Editing a nanobody against an RloB-like protein

The target was an RloB-like protein from Weeksellaceae.

Target sequence: MRFPNCLTLTLMEMARRINHREIKKKSAIIVDGETEKWYLTALARIEQPKYFDIKPDLVSRKDIQTCFYDLKEKLQVYDKVIWIVDLDVLLAQENSAGKGGETPLKKFLRLKEEFVKKYTNDKLEILINNPCLEYWFLLHFQETAKPYKGCSQVHKELKKHFPEYEKKEDFFVRKNIYNRLKSNLATAIKSAEKIGEFNKENEEMSVAEIYKLFHFLNIEL

Starting nanobody, numbered sequentially along the chain: DVQLVESGGGVVQPGGSLRLSCVASGYTSDIYIMGWYRQAPGKEREKVAHIYSDGYTKYADSAKGRFTISRDESKNTVYLQMNSLRPEDTAAYYCRADSGLGNKIYWGQGTLVTVSS

Predicted structure:
């Protein structure tokens, strides 16, 4: 299995490091796709958040069990780990390996529950975007809880409001998608809060739990 | 809050038909999915059919071809037309509404359907 490439952000308070000692980092933000990595890279360039690293993609070539194993390893190094999950992508990658009566979603939710019970929420947050990160972008332009049937449907709707949008690293990072969206950020957060959290009893309803990240980062709007 | 009131249940012979109704009241503007679930004695509650605010419908395999879910123009009432009823359709039928506000799920109190000779 090939590990994904990643960008790791250096904590801004590096001057306090004790030389040659293994030091737990304050927090890590772990992502499961290239677009999430690009978005967070863009965000970090603007906001320069303290005490956070953005970590490699856990998911692009891994089953759900392996993602949680990697999560466990990060939890031994960092004081807090935040995993931002693109649910559509995570579940799709499990299809071919998920035989045995348990659906990929049930497997993910079971493992999530085990980890949340084992670690307090001051050590671990798993933030679900359903169907995907582009729904979070859509909320910058439109308050909607519509149960989109997949990321492609969200993409089409997003393009109506954001026609210059391109799913390319250049658009996300160099042209800085975060900065382009920032004037709508407060609106997006408010909409996502109003829509609420993932409910396992209705997996089809769209949610963007990524809004909680902005509370953890303490970003001024 | 949203309240759901079902009606239309009863006793019918095999091969017969029933039409269930569910009226939603209260704050209904953010309801995106409405549907029907059922629970036979000793079994888990299972999905039967649901309808999205855009008119798209989905059915459980056991309901396909026999049951039709529909919604009136007000979007406050959902119907389940049940045809060719079988004894295994005997259950309490529950209306459900899914709100985009707080990702909340609302249930009715249920209406009984009995299919027997």
């Amino acid at each position: 299995m090939r590990f994904p490439n990643c960008l790791t952000l250096t904590l801004m308070e590096m001057a306090r490091r004790i030389n040659h000692r293994e030091i737990k980092k304050k927090s890590a933000i772990i992502v499961d796709g290239e677009t999430e990595k690009w978005y967070l890279t863009a965000l970090a360039r603007i906001e320069q958040p303290k005490y956070f690293d953005i970590k490699p993609d856990l998911v692009s070539r891994k089953d759900i069990q392996t993602c949680f194993y990697d999560l466990k390893e990060k939890l031994q190094v960092y004081d807090k780990v935040i995993w931002i999950v693109d649910l559509d992508v995570l579940l799709a990658q499990e299809n071919s390996a998920g035989k045995g009566g348990e659906t990929p979603l049930k497997k993910f939710l079971r493992l999530k529950e085990e980890f949340v019970k084992k670690y307090t929420n001051d050590k671990l947050e798993i933030l679900i975007n359903n169907p995907c990160l582009e729904y979070w972008f859509l909320l910058h332009f439109q308050e909607t809880a519509k149960p989109y049937k997949g990321c492609s449907q969200v993409h089409k709707e997003l393009k109506k409001h954001f026609p210059e949008y391109e799913k390319k690293e250049d658009f996300f990072v160099r042209k800085n998608i975060y900065n382009r969206l920032k004037s709508n950020l407060a609106t997006a957060i408010k909409s996502a809060e109003k829509i609420g959290e993932f409910n396992k009893e209705n997996e089809e309803m769209s949610v963007a739990e990524i809004y909680k990240l902005f509370h953890f980062l303490n970003i001024e709007l | 809050d949203v309240q759901l009131v079902e009606s239309g249940g009863g006793v019918v012979q095999p091969g017969g038909s029933l039409r269930l109704s569910c009226v939603a009241s209260g704050y209904t503007s953010d309801i995106y999915i409405m549907g029907w679930y059922r629970q036979a004695p000793g079994k888990e509650r299972e999905k039967v059919a649901h309808i999205y605010s855009d008119g798209y419908t989905k059915y459980a395999d056991s309901a396909k071809g026999r049951f039709t879910i529909s919604r009136d123009e007000s979007k406050n009432t959902v119907y389940l037309q049940m045809n060719s009823l079988r004894p295994e359709d005997t259950a309490a039928y529950y209306c459900r509404a899914d709100s985009g506000l707080g990702n909340k799920i609302y249930w009715g109190q249920g209406t009984l359907v009995t299919v027997s000779s």

All structures and binding effects here were computed, and none has been checked by experiment.

The first candidate, K58E in the binder's CDR2, was predicted to weaken binding sharply. K58 had formed a salt bridge with target E204, and with glutamate there the complex could not be modeled reliably. Reversing the charge probably turned an attraction into a repulsion.

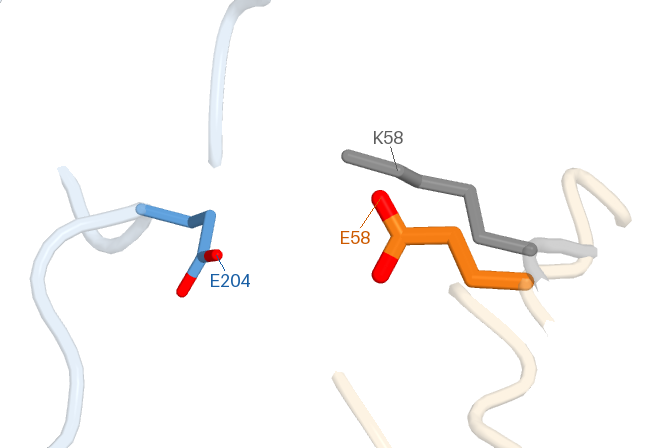
K58E beside target E204, with the old side chain in gray, the new one in orange and target residues in blue. The close-ups each come from a single predicted structure, whose polar contacts are dashed; the text follows the consensus of the predictions, so the two can differ.

S99W, in CDR3, was expected to hurt badly. The serine had only grazed target M205, and the tryptophan version had no dependable binding pose. Such a large ring may have disrupted the loop, though the contacts did not show how.

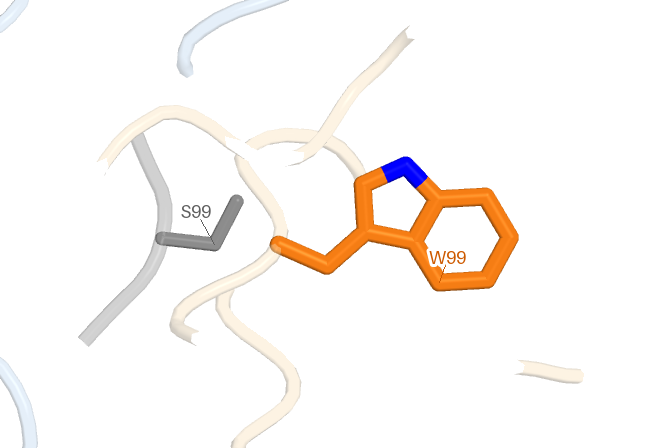
S99W, with no target residue near enough to be drawn.

Y32V, in CDR1, was predicted to weaken binding. The tyrosine had rested against target A145, K146, P147 and M205, whereas valine touched K194 in a shifted pose. Binder Y52 and D54 found new contacts at target A145 and T144, but three others vanished: binder I33 with P147, Y52's hydrogen bond to E204, and Y56 with K149. The ring seemed to hold the nanobody in register.

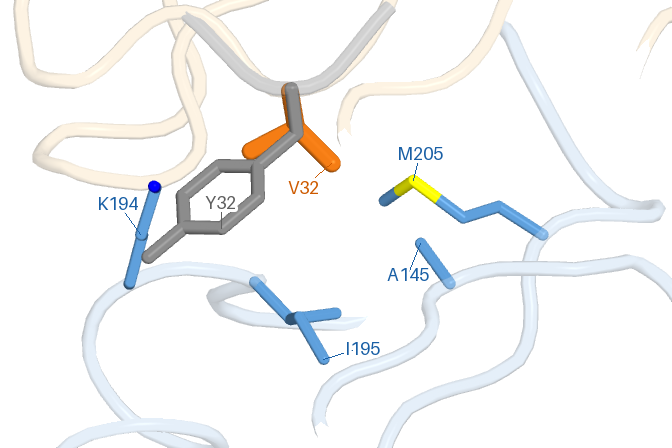
Y32V with target A145, K194, I195 and M205, the old binder overlaid on the new pose.

Y32R was expected to hurt a great deal. In place of the tyrosine's broad contact, it gave no trustworthy pose. A flexible, positive side chain was probably a poor substitute for a flat ring on a largely nonpolar patch bordered by target K146.

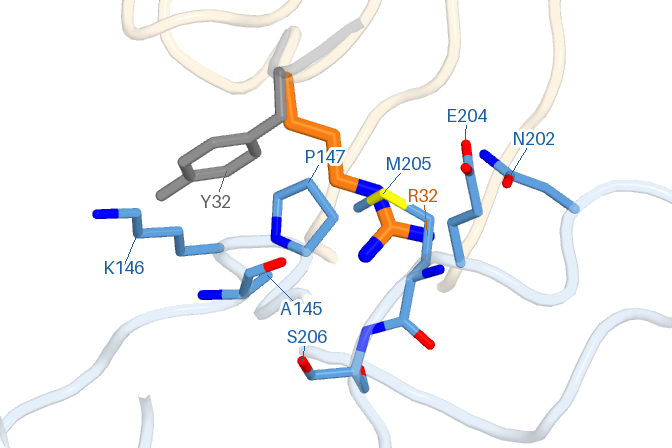
Y32R overlaid on the earlier pose, with target residues including A145, K146, P147 and M205.

With D54S in CDR2, binding was predicted to weaken greatly. The aspartate had made only glancing contact with target K146 and K149, yet serine left the binding pose uncertain. Its negative charge may have attracted those lysines, since charges act without close packing.

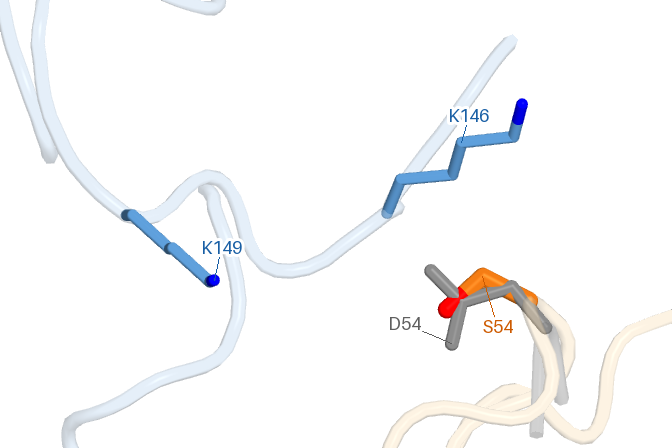
D54S near target K146 and K149.

The CDR1 edit I33Y was also expected to hurt badly. Isoleucine had nestled against target P147 and M205, and the tyrosine variant could not be placed with confidence. The space probably suited a compact hydrophobic group better than a long ring.

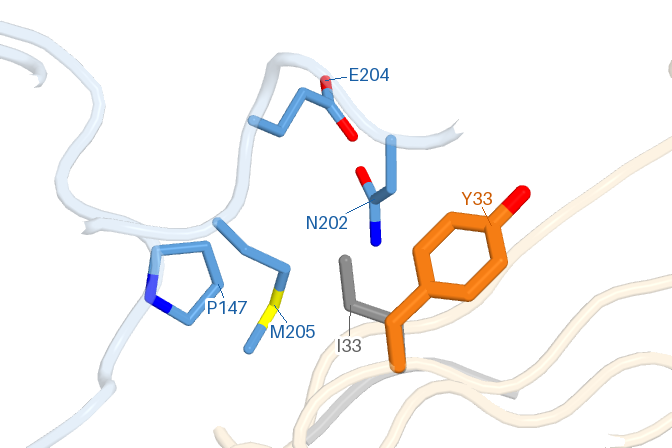
I33Y overlaid on the earlier pose, with target P147, N202, E204 and M205.

Y32H was predicted to weaken binding severely. Histidine kept a ring at the position facing target A145, K146, P147 and M205, but no reliable pose emerged. Taken with valine and arginine, this suggested that the patch needed tyrosine's large, mostly nonpolar face.

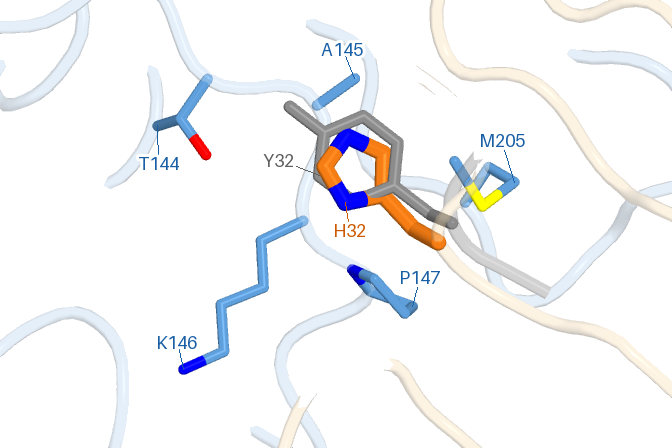
Y32H with target T144, A145, K146, P147 and M205.

Y52L, in CDR2, was expected to hurt. Leucine preserved the contact with target P147 but could not replace the tyrosine's hydrogen bond to E204. Binder I33 and H50 gained contact with E204, and binder N103 gained a hydrogen bond to target N202, but these apparently did not compensate.

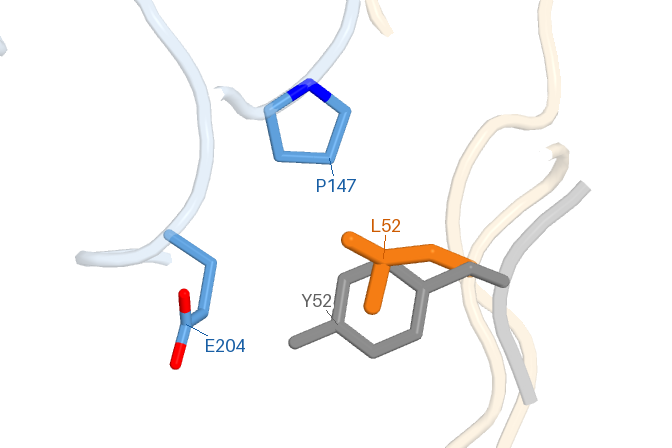
Y52L with target P147 and E204.

Y56F, also in CDR2, was predicted to leave binding about the same. Both rings lay against target K149, so the hydroxyl seemed to add little. The starting nanobody remained the best design so far.

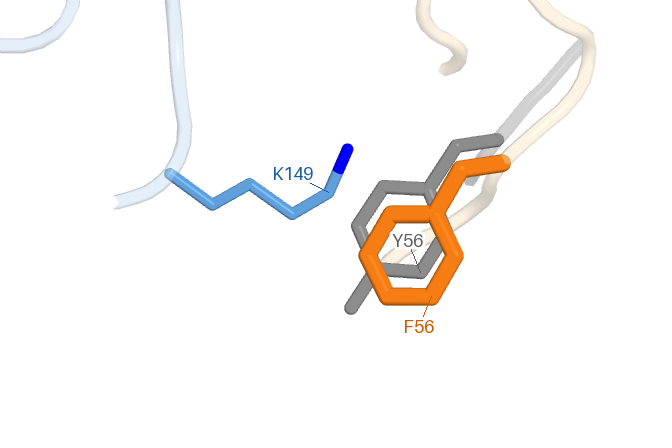
Y56F beside target K149.

Y56S was predicted to strengthen binding. Serine gave up the K149 contact and made no lasting one of its own, while binder Y52 now also leaned against target E204. Removing the ring, which phenylalanine had kept, may have let CDR2 settle more comfortably. This became the best design so far.

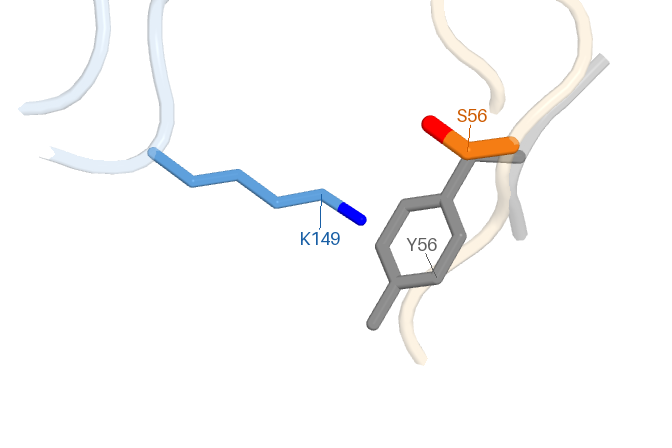
Y56S beside target K149.

Added to that design, D98S in CDR3 was expected to help. Aspartate had both touched and hydrogen-bonded to target N202; serine kept the hydrogen bond and rested against M205 instead. A small neutral group plausibly suited this acidic loop, which includes target E201 and E204. The edit was carried forward with Y56S.

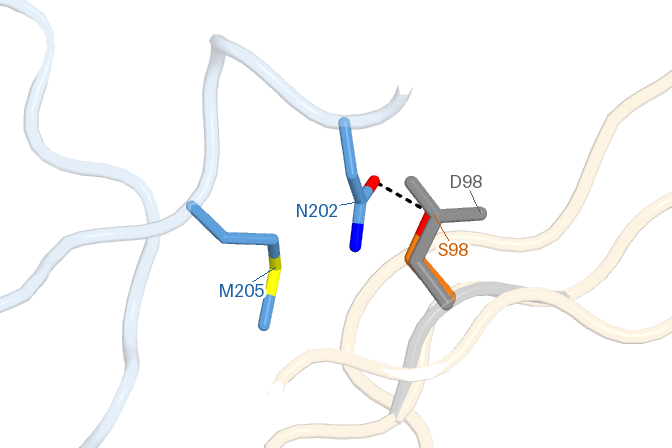
D98S with target N202 and M205.

I105P, in CDR3, was predicted to weaken binding considerably compared with Y56S/D98S. Proline touched target E201 and N202 just as isoleucine had. Elsewhere, binder Y32 lost a hydrogen bond that it had by then formed to the target's A145 backbone, while binder I33 gained contact with E204 and S56 a hydrogen bond to K149. These changes hardly explained so large a loss; proline's rigid backbone may have distorted the loop.

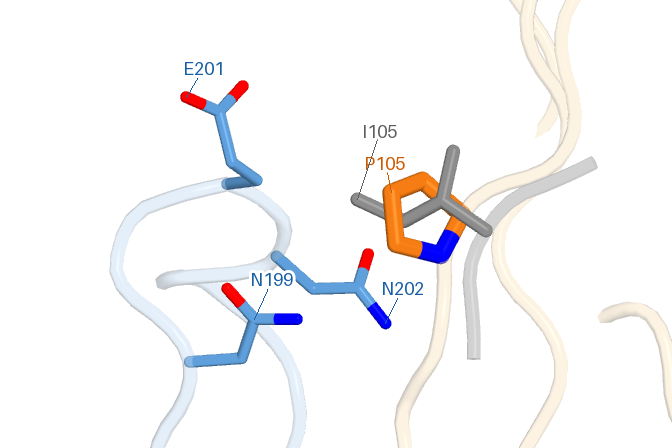
I105P with target N199, E201 and N202.

The CDR3 edit L101V was expected to help. Both side chains lay against target K194, in a helix, so the contacts offered no clear explanation. The shorter, less flexible valine may have fitted the lysine's hydrocarbon stem more neatly. Y56S/D98S/L101V became the best design so far.

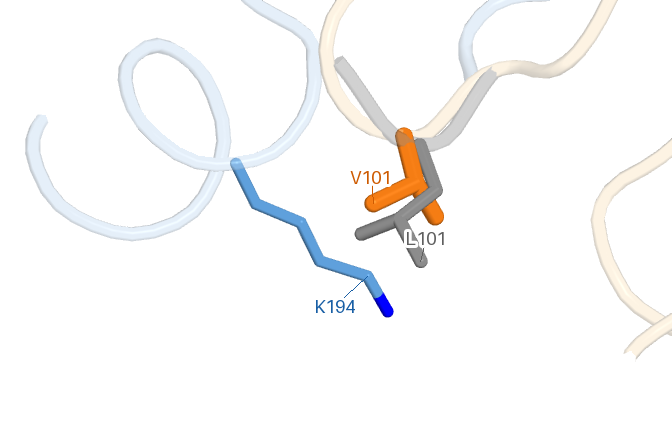
L101V against target K194.

For R96S in CDR3, little change in binding was predicted. Arginine's hydrogen bond to the target's E201 backbone disappeared, and serine made no stable contact. Meanwhile binder K47 formed a salt bridge with target E203, the binder's K104 backbone hydrogen-bonded to N202, and binder D30 no longer sat near the like-charged target E143. Gains and losses seemed to cancel, and the edit was not kept.

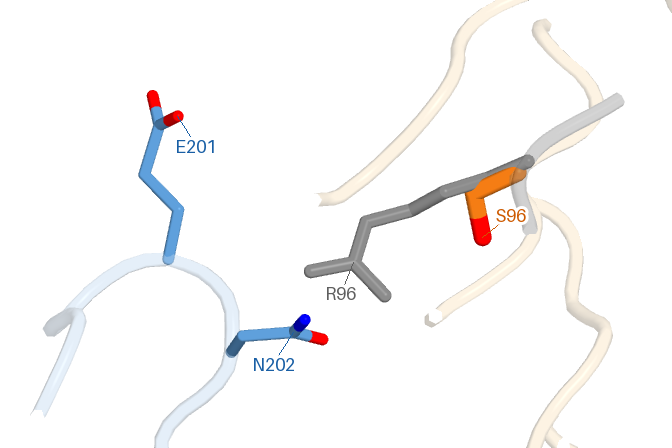
R96S near target E201 and N202.

N103V, in CDR3, was expected to hurt substantially. Valine kept the main-chain hydrogen bonds to target I195 and N199 and lay against N199, N202 and M205, but lost asparagine's side-chain hydrogen bonds to N202 and the E197 backbone. Binder Y32 also lost its bond to A145, although the D30 repulsion with target E143 eased. Nonpolar contact apparently could not replace this polar network.

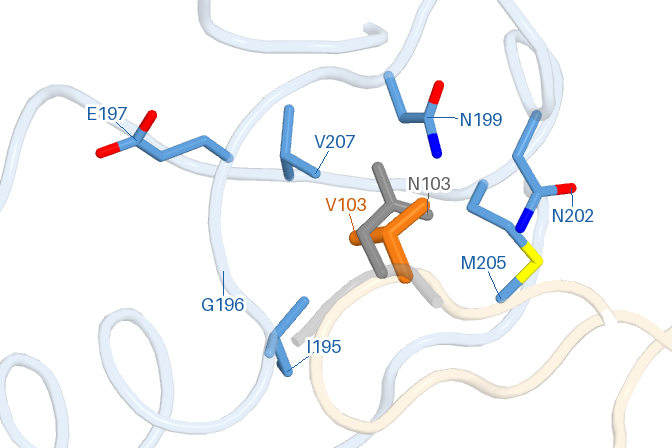
N103V with target residues including I195, E197, N199, N202 and M205.

G100D, in the same loop, was predicted to weaken binding drastically. Glycine had lightly brushed target A145, K194, I195 and M205, and aspartate yielded no credible pose. There was probably little room for a charged side chain there, or the loop needed glycine's flexibility.

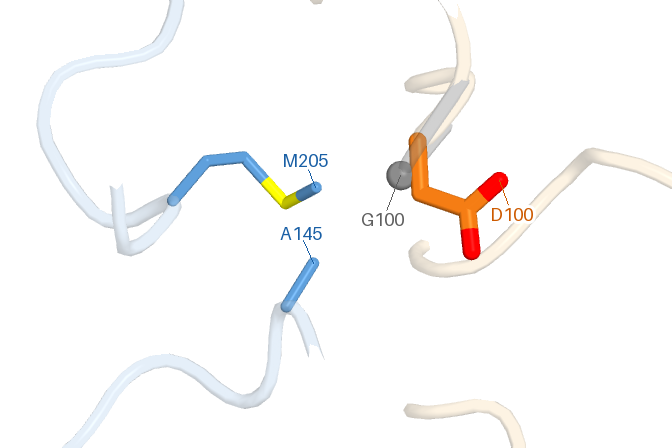
G100D near target A145 and M205.

G102M, two residues along, was expected to make no real difference. Glycine and methionine made the same backbone hydrogen bonds with target K194 and I195, which likely explained why the side chain mattered little. It was not carried forward.

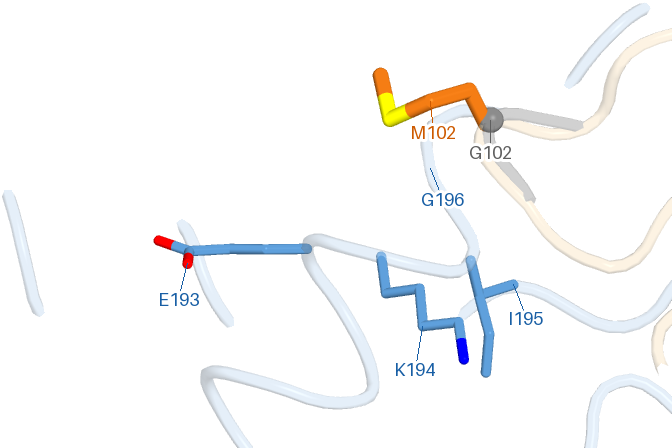
G102M with target E193, K194, I195 and G196.

The best design overall was Y56S/D98S/L101V, predicted to bind far more strongly than the starting nanobody, with a confidently modeled interface.

Final sequence: DVQLVESGGGVVQPGGSLRLSCVASGYTSDIYIMGWYRQAPGKEREKVAHIYSDGSTKYADSAKGRFTISRDESKNTVYLQMNSLRPEDTAAYYCRASSGVGNKIYWGQGTLVTVSS

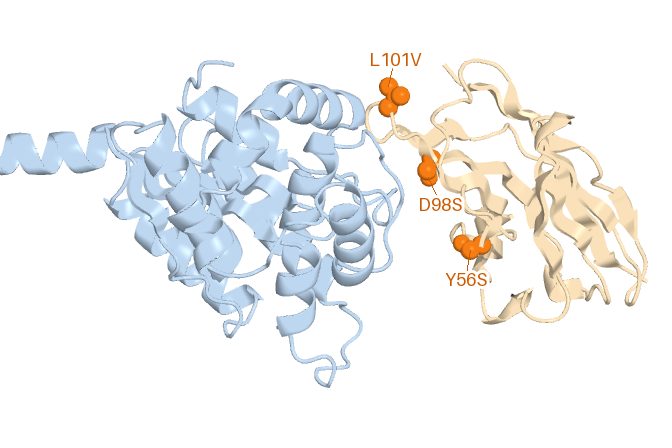
The final complex, with the target in pale blue, the binder in pale orange and the changed side chains as orange spheres.

The predictions favored a binder that covered target A145 to P147 and M205 with a tyrosine at 32 and a compact hydrophobic residue at 33. They also favored tyrosine at 52, which both touched P147 and hydrogen-bonded to E204, a target residue that binder H50 also bonded to in the final design. In CDR3, the preferred arrangement was backbone pairing from 102 and 103 to target K194 and I195, asparagine at 103 for the polar groups of E197 and N202, and isoleucine at 105 against E201 and N202. Smaller side chains did better at three binder positions: serine at 56, neutral serine at 98 and valine at 101. Positions 96 and 102 tolerated the substitutions tried.

The predictions argued against bulky rings at 33 or 99, aspartate at 100, proline at 105 and removing the negative charge at 54. They also disfavored an acid at 58 near target E204, even though K58's salt bridge was absent from the final interface.